The binder covers a face of a LytTR family transcriptional regulator, from an Acidobacteriota bacterium, that is built of beta strands and their connecting loops. Aromatic, aliphatic and charged side chains lie close together on it. The structures described here are computed, and every effect on binding is likewise a prediction rather than a measurement.

Target sequence: MRRVLEEVRSAAAPPKYLKRLAVKNASHTFILQTDEIDWIGAAGNYVELHVGRETHLIRERLSHLEQKLDPEKFARVHRSTIVRVERIKTLHPLFNGDYLIVLHTGAKLNASRIYQEKLLSLLTE

Starting binder, a 65-residue helical minibinder: QSEDYRRALELVAEYVREVKANGLSEEQRAEEFLRFRQRLRQIPAFSNNAAVSEASELAERLLAQ

Modelled complex:
């Protein structure tokens, strides 16, 4: 029974990573699809979810959210920043070994040297 | 550049005063925090997310006092 249930989960199981987030503001709660997110920034006791020109807050730790997101689609690039890799337009090396990331939306994000190995591996095939 | 930092400190102080003076719900406080960070990003020296986050951390430390 247990092995059959695991096989069913593998074949037609729900996603292993978050697909949706509930976002609550003073007026209402709405559902945000994770594939709409461009980048996520730490903001005190919250994280900012950046979706186009909109920004939403949820009460969460950046590291906890990182663990729930698809690591092939999202990369931690700074102690305070997770980026959706497919939204990156350009990378610009900086003299100190960091990178400046420019997204298709025009957003500019710092990528620190400590985090760059995963990012660079995801950008190569 | 020094004018940008002075303006940012004014925004921090204004935000801290508003939060301390009002009995905001958690959702209302989150909305005020987001608005404060958006205002910071309009300052040229604070267009970078790291700089905005540093100013936000200062604001949160002041609220904890």
């Amino acid at each position: 029974m247990r092995r059959v249930l695991e096989e069913v989960r593998s074949a037609a199981a729900p996603p292993k990573y978050l697909k949706r987030l509930a976002v609550k503001n003073a007026s209402h709660t709405f559902i945000l699809q994770t594939d709409e997110i461009d980048w996520i920034g730490a903001a005190g006791n919250y994280v900012e979810l950046h979706v186009g020109r909109e920004t939403h807050l949820i009460r969460e730790r950046l590291s906890h959210l990182e663990q729930k997101l698809d690591p092939e689609k999202f990369a931690r690039v700074h102690r305070s920043t997770i980026v959706r890799v497919e939204r990156i337009k350009t990378l610009h090396p900086l003299f100190n070994g960091d990178y400046l990331i420019v997204l298709h939306t025009g957003a500019k994000l710092n990528a620190s040297r400590i985090y760059q190995e995963k990012l660079l591996s995801l950008l190569t095939e | 550049q020094s004018e940008d930092y002075r303006r940012a400190l004014e925004l921090v102080a204004e935000y801290v005063r508003e939060v301390k003076a009002n009995g905001l719900s958690e959702e209302q406080r989150a909305e005020e925090f987001l608005r404060f960070r958006q205002r910071l990003r309009q300052i040229p020296a604070f267009s970078n997310n790291a700089a905005v986050s540093e100013a936000s951390e200062l604001a949160e430390r002041l609220l904890a006092q």

Each variant is built on and compared with the baseline, the best design up to that point. Substitutions are always in the binder.

The first variant changes A to L at position 30 and R to N at position 41, both in helix 2. A30 rests against target Y46, and R41 forms a salt bridge with target E48. Predicted affinity falls, and the baseline stays. The model cannot place this binder reliably. Asparagine cannot keep the charge pair and branched leucine may crowd the tyrosine, but the two effects cannot be separated.

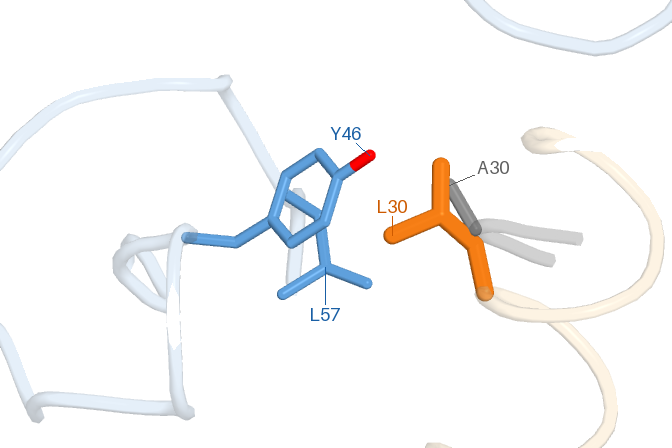
A to L at position 30 beside target Y46 and L57, with the old side chain gray, the new one orange and target residues blue, as in all close-ups. Each close-up shows one of several predicted models, with close polar atoms joined by dashes; only those that persist from model to model count as bonds in the text.

Next come N to M at loop position 48 and A to E at position 50 in helix 3. N48 hydrogen-bonds to target N110, while A50 has no consistent partner. The result is a large predicted gain, and both substitutions enter the baseline. M48 lies against target K108 and L109, and E50 meets target H78 with a hydrogen bond. Added nonpolar contact and a new polar link could both contribute.

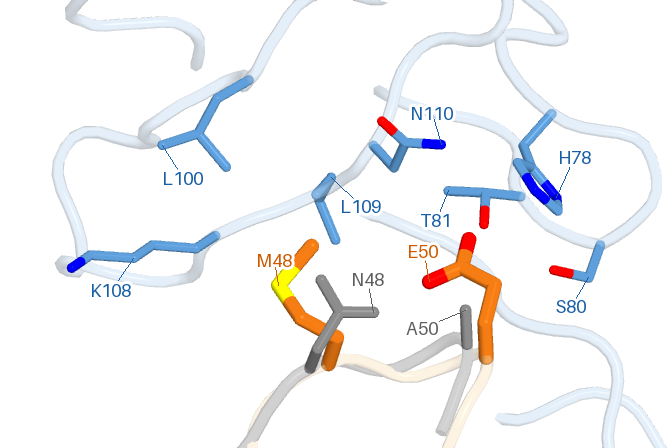
N to M at position 48 and A to E at position 50, with target H78, L100, K108, L109 and N110.

L to M at loop position 24 is paired with M to Q at position 48. L24 makes no lasting contact, and M48 leans on target K108 and L109. Predicted binding is reduced, so neither is kept. M24 remains off the target, and Q48 only grazes K108. A polar amide probably suits this patch less well than methionine, though position 24 may also matter.

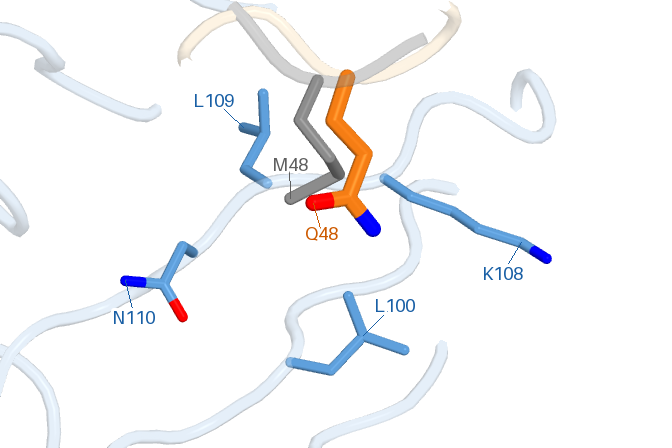
M to Q at position 48, with target L100, K108, L109 and N110.

A single substitution, L to I at position 34, alters a helix 2 residue that sits on target T55 and L57. It is computed to be strongly unfavorable and is dropped. I34 keeps both neighbors and adds target H56, but binder A30 and F33 lose contact with target Y46. Branching next to the backbone may shift how the helix lies on the strands, even with an equally hydrophobic side chain.

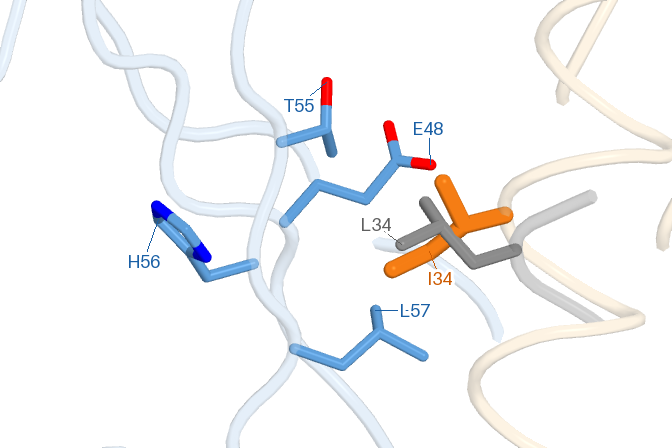
L to I at position 34, with target E48, T55, H56 and L57.

Position 30, where alanine touches target Y46, now goes from A to M. Predicted binding is essentially unchanged, and the baseline keeps alanine. M30 reaches target L57 as well as Y46. There seems to be room for a flexible chain, but the added contact brings no evident benefit alone.

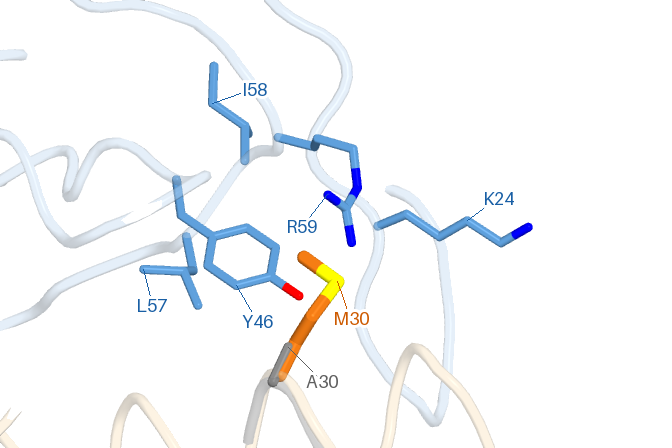
A to M at position 30, with target Y46, L57, I58 and R59.

A to M at position 30 is then combined with N to Q at position 49 in helix 3. A30 contacts target Y46, and N49 contacts target W39. This variant is more likely to bind, by the model, and both substitutions carry forward. M30 again spans Y46 and L57. Q49 stays on W39 and hydrogen-bonds to the backbone of target A42 and S80, while binder R37 also gains a bond to the A42 backbone. Since M30 alone was neutral, the longer reach of glutamine is the likely source, perhaps in concert with it.

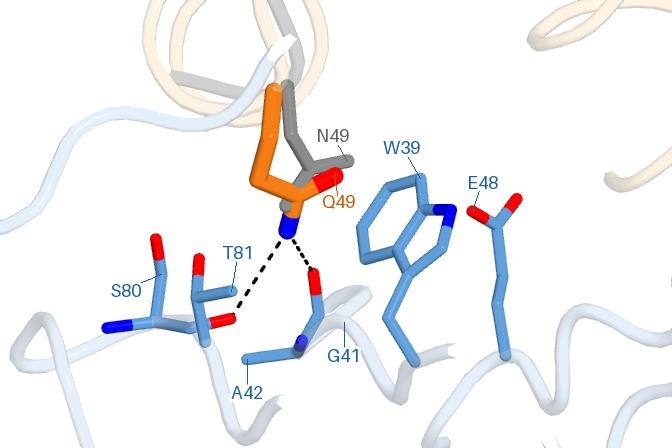
N to Q at position 49, with target W39, G41, A42 and S80.

In helix 2, Q to T at position 28 accompanies E to Y at position 31. Q28 brushes target A26, and E31 both touches A26 and hydrogen-bonds to its backbone. The pair gives a predicted loss and is set aside. T28 has no stable partner, and Y31 only skims A26. Binder E27 loses its contact with A26, and binder Q49 its bond to target S80. The hold on the A26 loop appears to loosen.

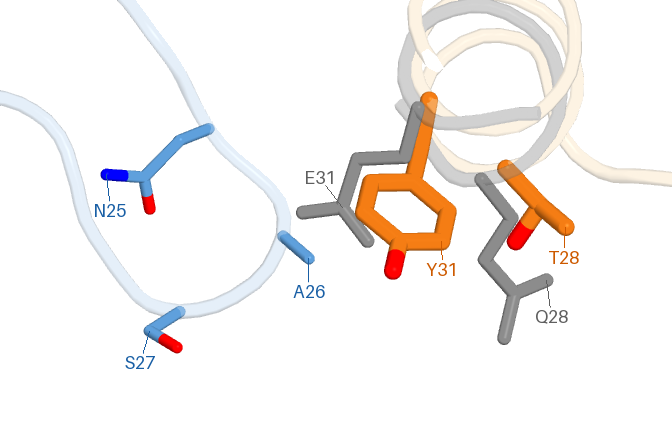
Q to T at position 28 and E to Y at position 31, with target N25, A26 and S27.

Another variant makes M to L at position 48 and E to L at position 60 in helix 3. In this baseline M48 contacts target L100, K108, L109 and N110, while E60 has no regular partner. Predicted affinity falls, leaving the baseline as it is. L48 retains only K108, L60 lightly touches target G44, and the bond from binder Q49 to target S80 disappears. Leucine may lack the reach of methionine, although L60 could share responsibility.

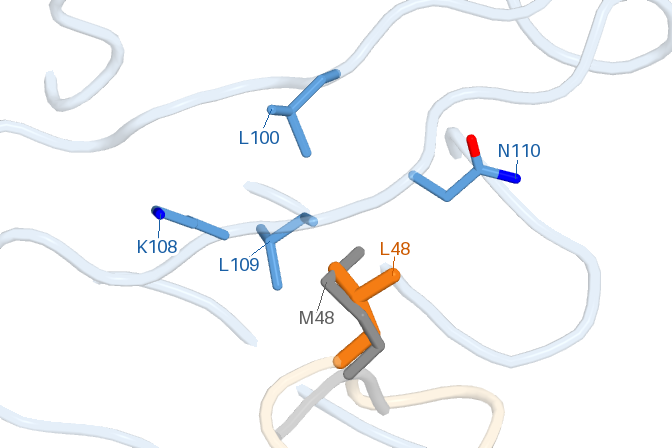
M to L at position 48, with target L100, K108, L109 and N110.

E to S at position 60 replaces the same unpartnered glutamate. The model shows no real change in predicted binding, and E60 stays. Serine does not engage the target either. Binder Q49 again loses its bond to target S80, which suggests that this bond is dispensable.

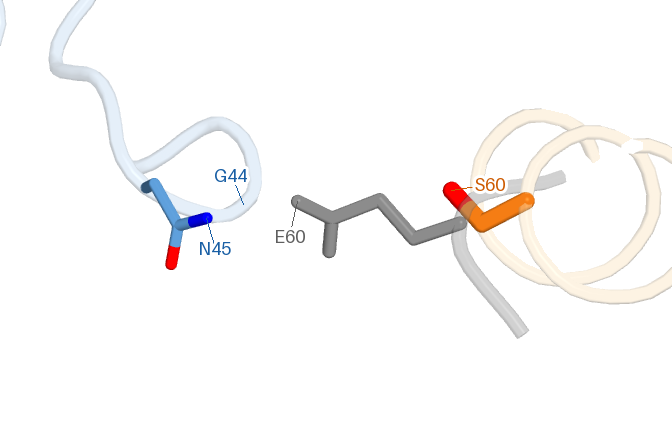
E to S at position 60, with target G44 and N45.

E to F at position 31 comes with Q to D at position 49. E31 bonds to the backbone of target A26, and Q49 touches target W39 and bonds to the backbone of target A42 and S80. Predicted binding is sharply reduced, and both are discarded. F31 lies along target K24, N25 and A26, while binder E27 loses N25 and A26. D49 keeps W39 but not the backbone bonds, and places a negative charge near target E48. Binder Q38 gains a bond to target T55, but binder R37 loses its bond to A42. Charge repulsion is a plausible cause, alongside the rearrangement at the loop.

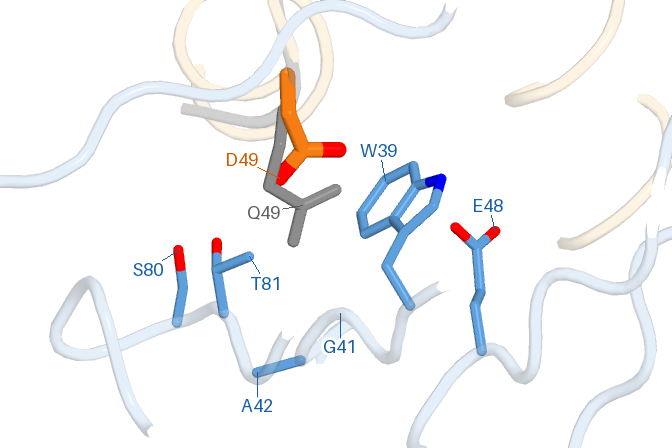
Q to D at position 49, with target W39, A42, E48 and S80.

The next pair is F to L at position 33 in helix 2 and S to A at position 53 in helix 3. F33 lies against target A43 and Y46, and S53 hydrogen-bonds to the backbone of target A42. Predicted affinity rises, making this the baseline. L33 contacts target Y46 and L57, and A53 just brushes target A42 and S80. Binder E50 trades its bond to target H78 for one to the backbone of target N110, binder E57 forms a salt bridge with target R79, and binder E31 loses its bond to target A26. Smaller side chains may let the helices settle differently, though neither substitution is tested alone.

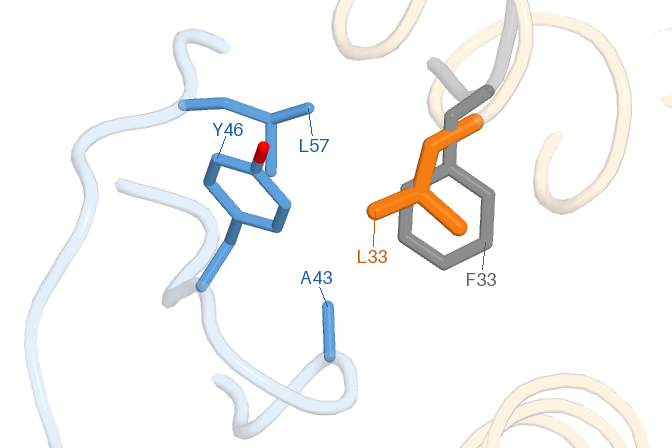
F to L at position 33, with target A43, Y46 and L57.

Q to N at position 49 is tried together with E to L at position 60. Q49 contacts target W39 and G41 and bonds to the A42 and S80 backbone, while E60 now touches target G44. The combination is computed to be unfavorable and is not retained. N49 keeps W39 but bonds to target T81 instead, and L60 grazes G44. Binder M48 gains contact with target L100, and binder E27 loses some with target K24. The shorter amide probably cannot reach the same backbone groups, though L60 may contribute too.

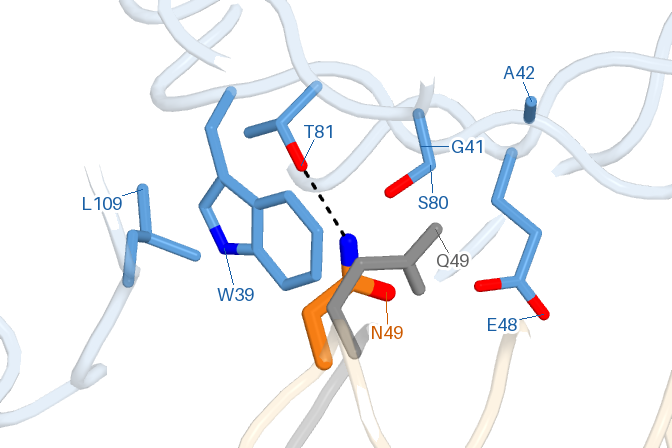
Q to N at position 49, with target W39, G41, A42, S80 and T81.

R to V at position 41 and E to T at position 60 replace a salt-bridge partner of target E48 and a neighbor of target G44. A large predicted loss follows, and the baseline holds. V41 no longer engages the target, and T60 makes only glancing contact with G44. The missing salt bridge is the likelier cause, since serine at position 60 was tolerated earlier, but both new residues are also beta-branched and poorly suited to helices.

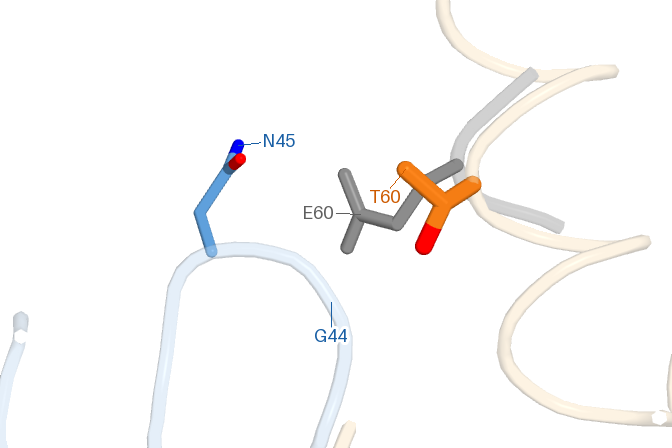
E to T at position 60, with target G44 and N45.

L to Y at position 24 changes a loop residue with no persistent target contact. Predicted binding is improved, and Y24 joins the baseline. The tyrosine also stays off the target, while distant binder E60 gains contact with target N45. The contacts do not readily explain this result.

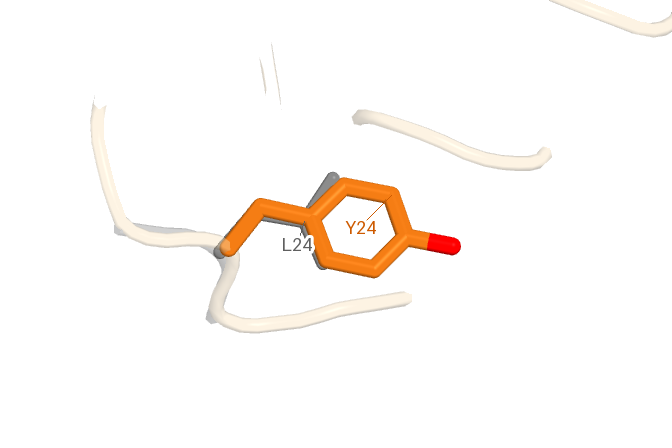
L to Y at position 24, with no target residue near enough to be drawn.

L to F at position 34 is combined with R to S at position 37, one helical turn away. L34 touches target E48, T55 and L57. R37 lies against target A43, forms a salt bridge with E48 and bonds to the backbone of target A42. The variant is far less likely to bind, by the model, and is dropped. No dependable binding arrangement emerges. Serine lacks the charge and reach of arginine, and phenylalanine may be too bulky here.

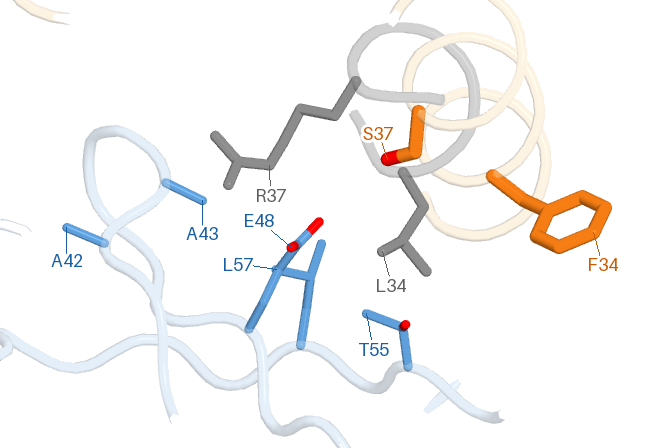
L to F at position 34 and R to S at position 37, laid onto the earlier design's pose, with target A42, A43, E48, T55 and L57.

Also in helix 2, E to I at position 26 goes with L to I at position 33. E26 hydrogen-bonds to target Y46 and forms a salt bridge with target R59, while L33 touches Y46 and target L57. Predicted affinity falls steeply, so the baseline is kept. I26 loses hold of the target, whereas I33 keeps both neighbors. This points toward the lost polar interactions, although beta branching at position 33 may add to the cost.

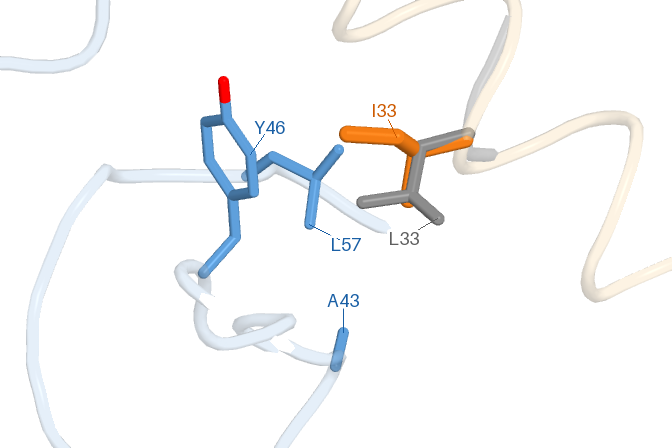
L to I at position 33, with target A43, Y46 and L57.

E to F at position 27 is paired with E to D at position 57. E27 lies along target K24, N25 and A26, forming a salt bridge with K24, and E57 pairs with target R79. The variant is computed to be highly unfavorable and is not adopted. Its placement on the target is uncertain. Phenylalanine cannot pair with lysine by charge, and aspartate may fall short of the arginine, so both salt bridges could be affected.

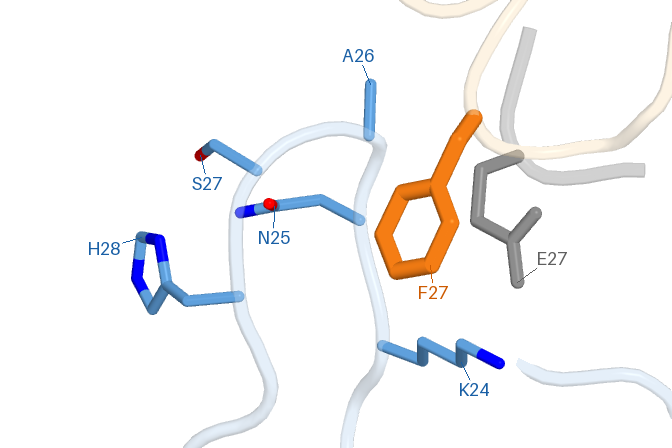
E to F at position 27, laid onto the earlier design's pose, with target K24, N25 and A26.

The best design overall is the baseline that gained Y24, which also carries M30, L33, M48, Q49, E50 and A53. Its predicted binding is greatly improved over the start, and its interface is modelled with confidence.

Final binder: QSEDYRRALELVAEYVREVKANGYSEEQRMEELLRFRQRLRQIPAFSMQEAVAEASELAERLLAQ

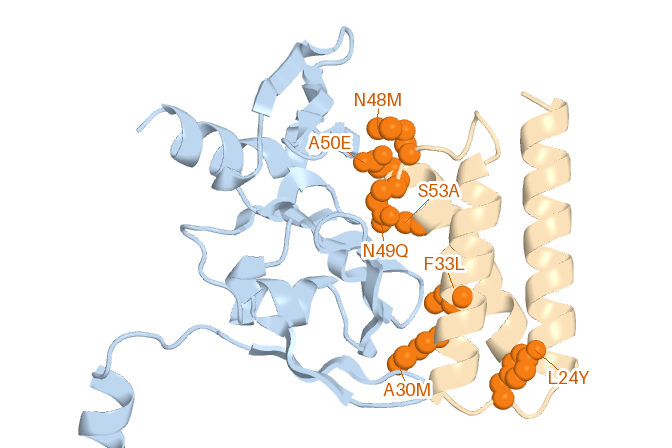
The final complex, with the target pale blue, the binder pale orange and side chains that differ from the start as orange spheres.

The predictions favor a nonpolar stripe on binder helix 2, with M30, L33 and L34 covering target Y46 and L57, surrounded by complementary charges. These are binder R37 and R41 for target E48, and binder E26, E27 and E57 for target R59, K24 and R79, respectively. Beyond helix 2, they favor flexible methionine at binder position 48 against target K108 and L109, neutral glutamine at 49 reaching from target W39 to the A42 backbone, and glutamate at 50 near target H78 and N110. Small alanine at 53 and tyrosine at 24 belong to the favored design, though their roles are less clear.

The clearest thing to avoid is isoleucine at binder position 34, which brings a large predicted loss by itself. With less certainty, because they were tested in pairs, the predictions also disfavor removing the salt bridges, placing an acid at 49 near target E48, shortening Q49, exchanging M48 for leucine or glutamine, and putting an aromatic ring at 31.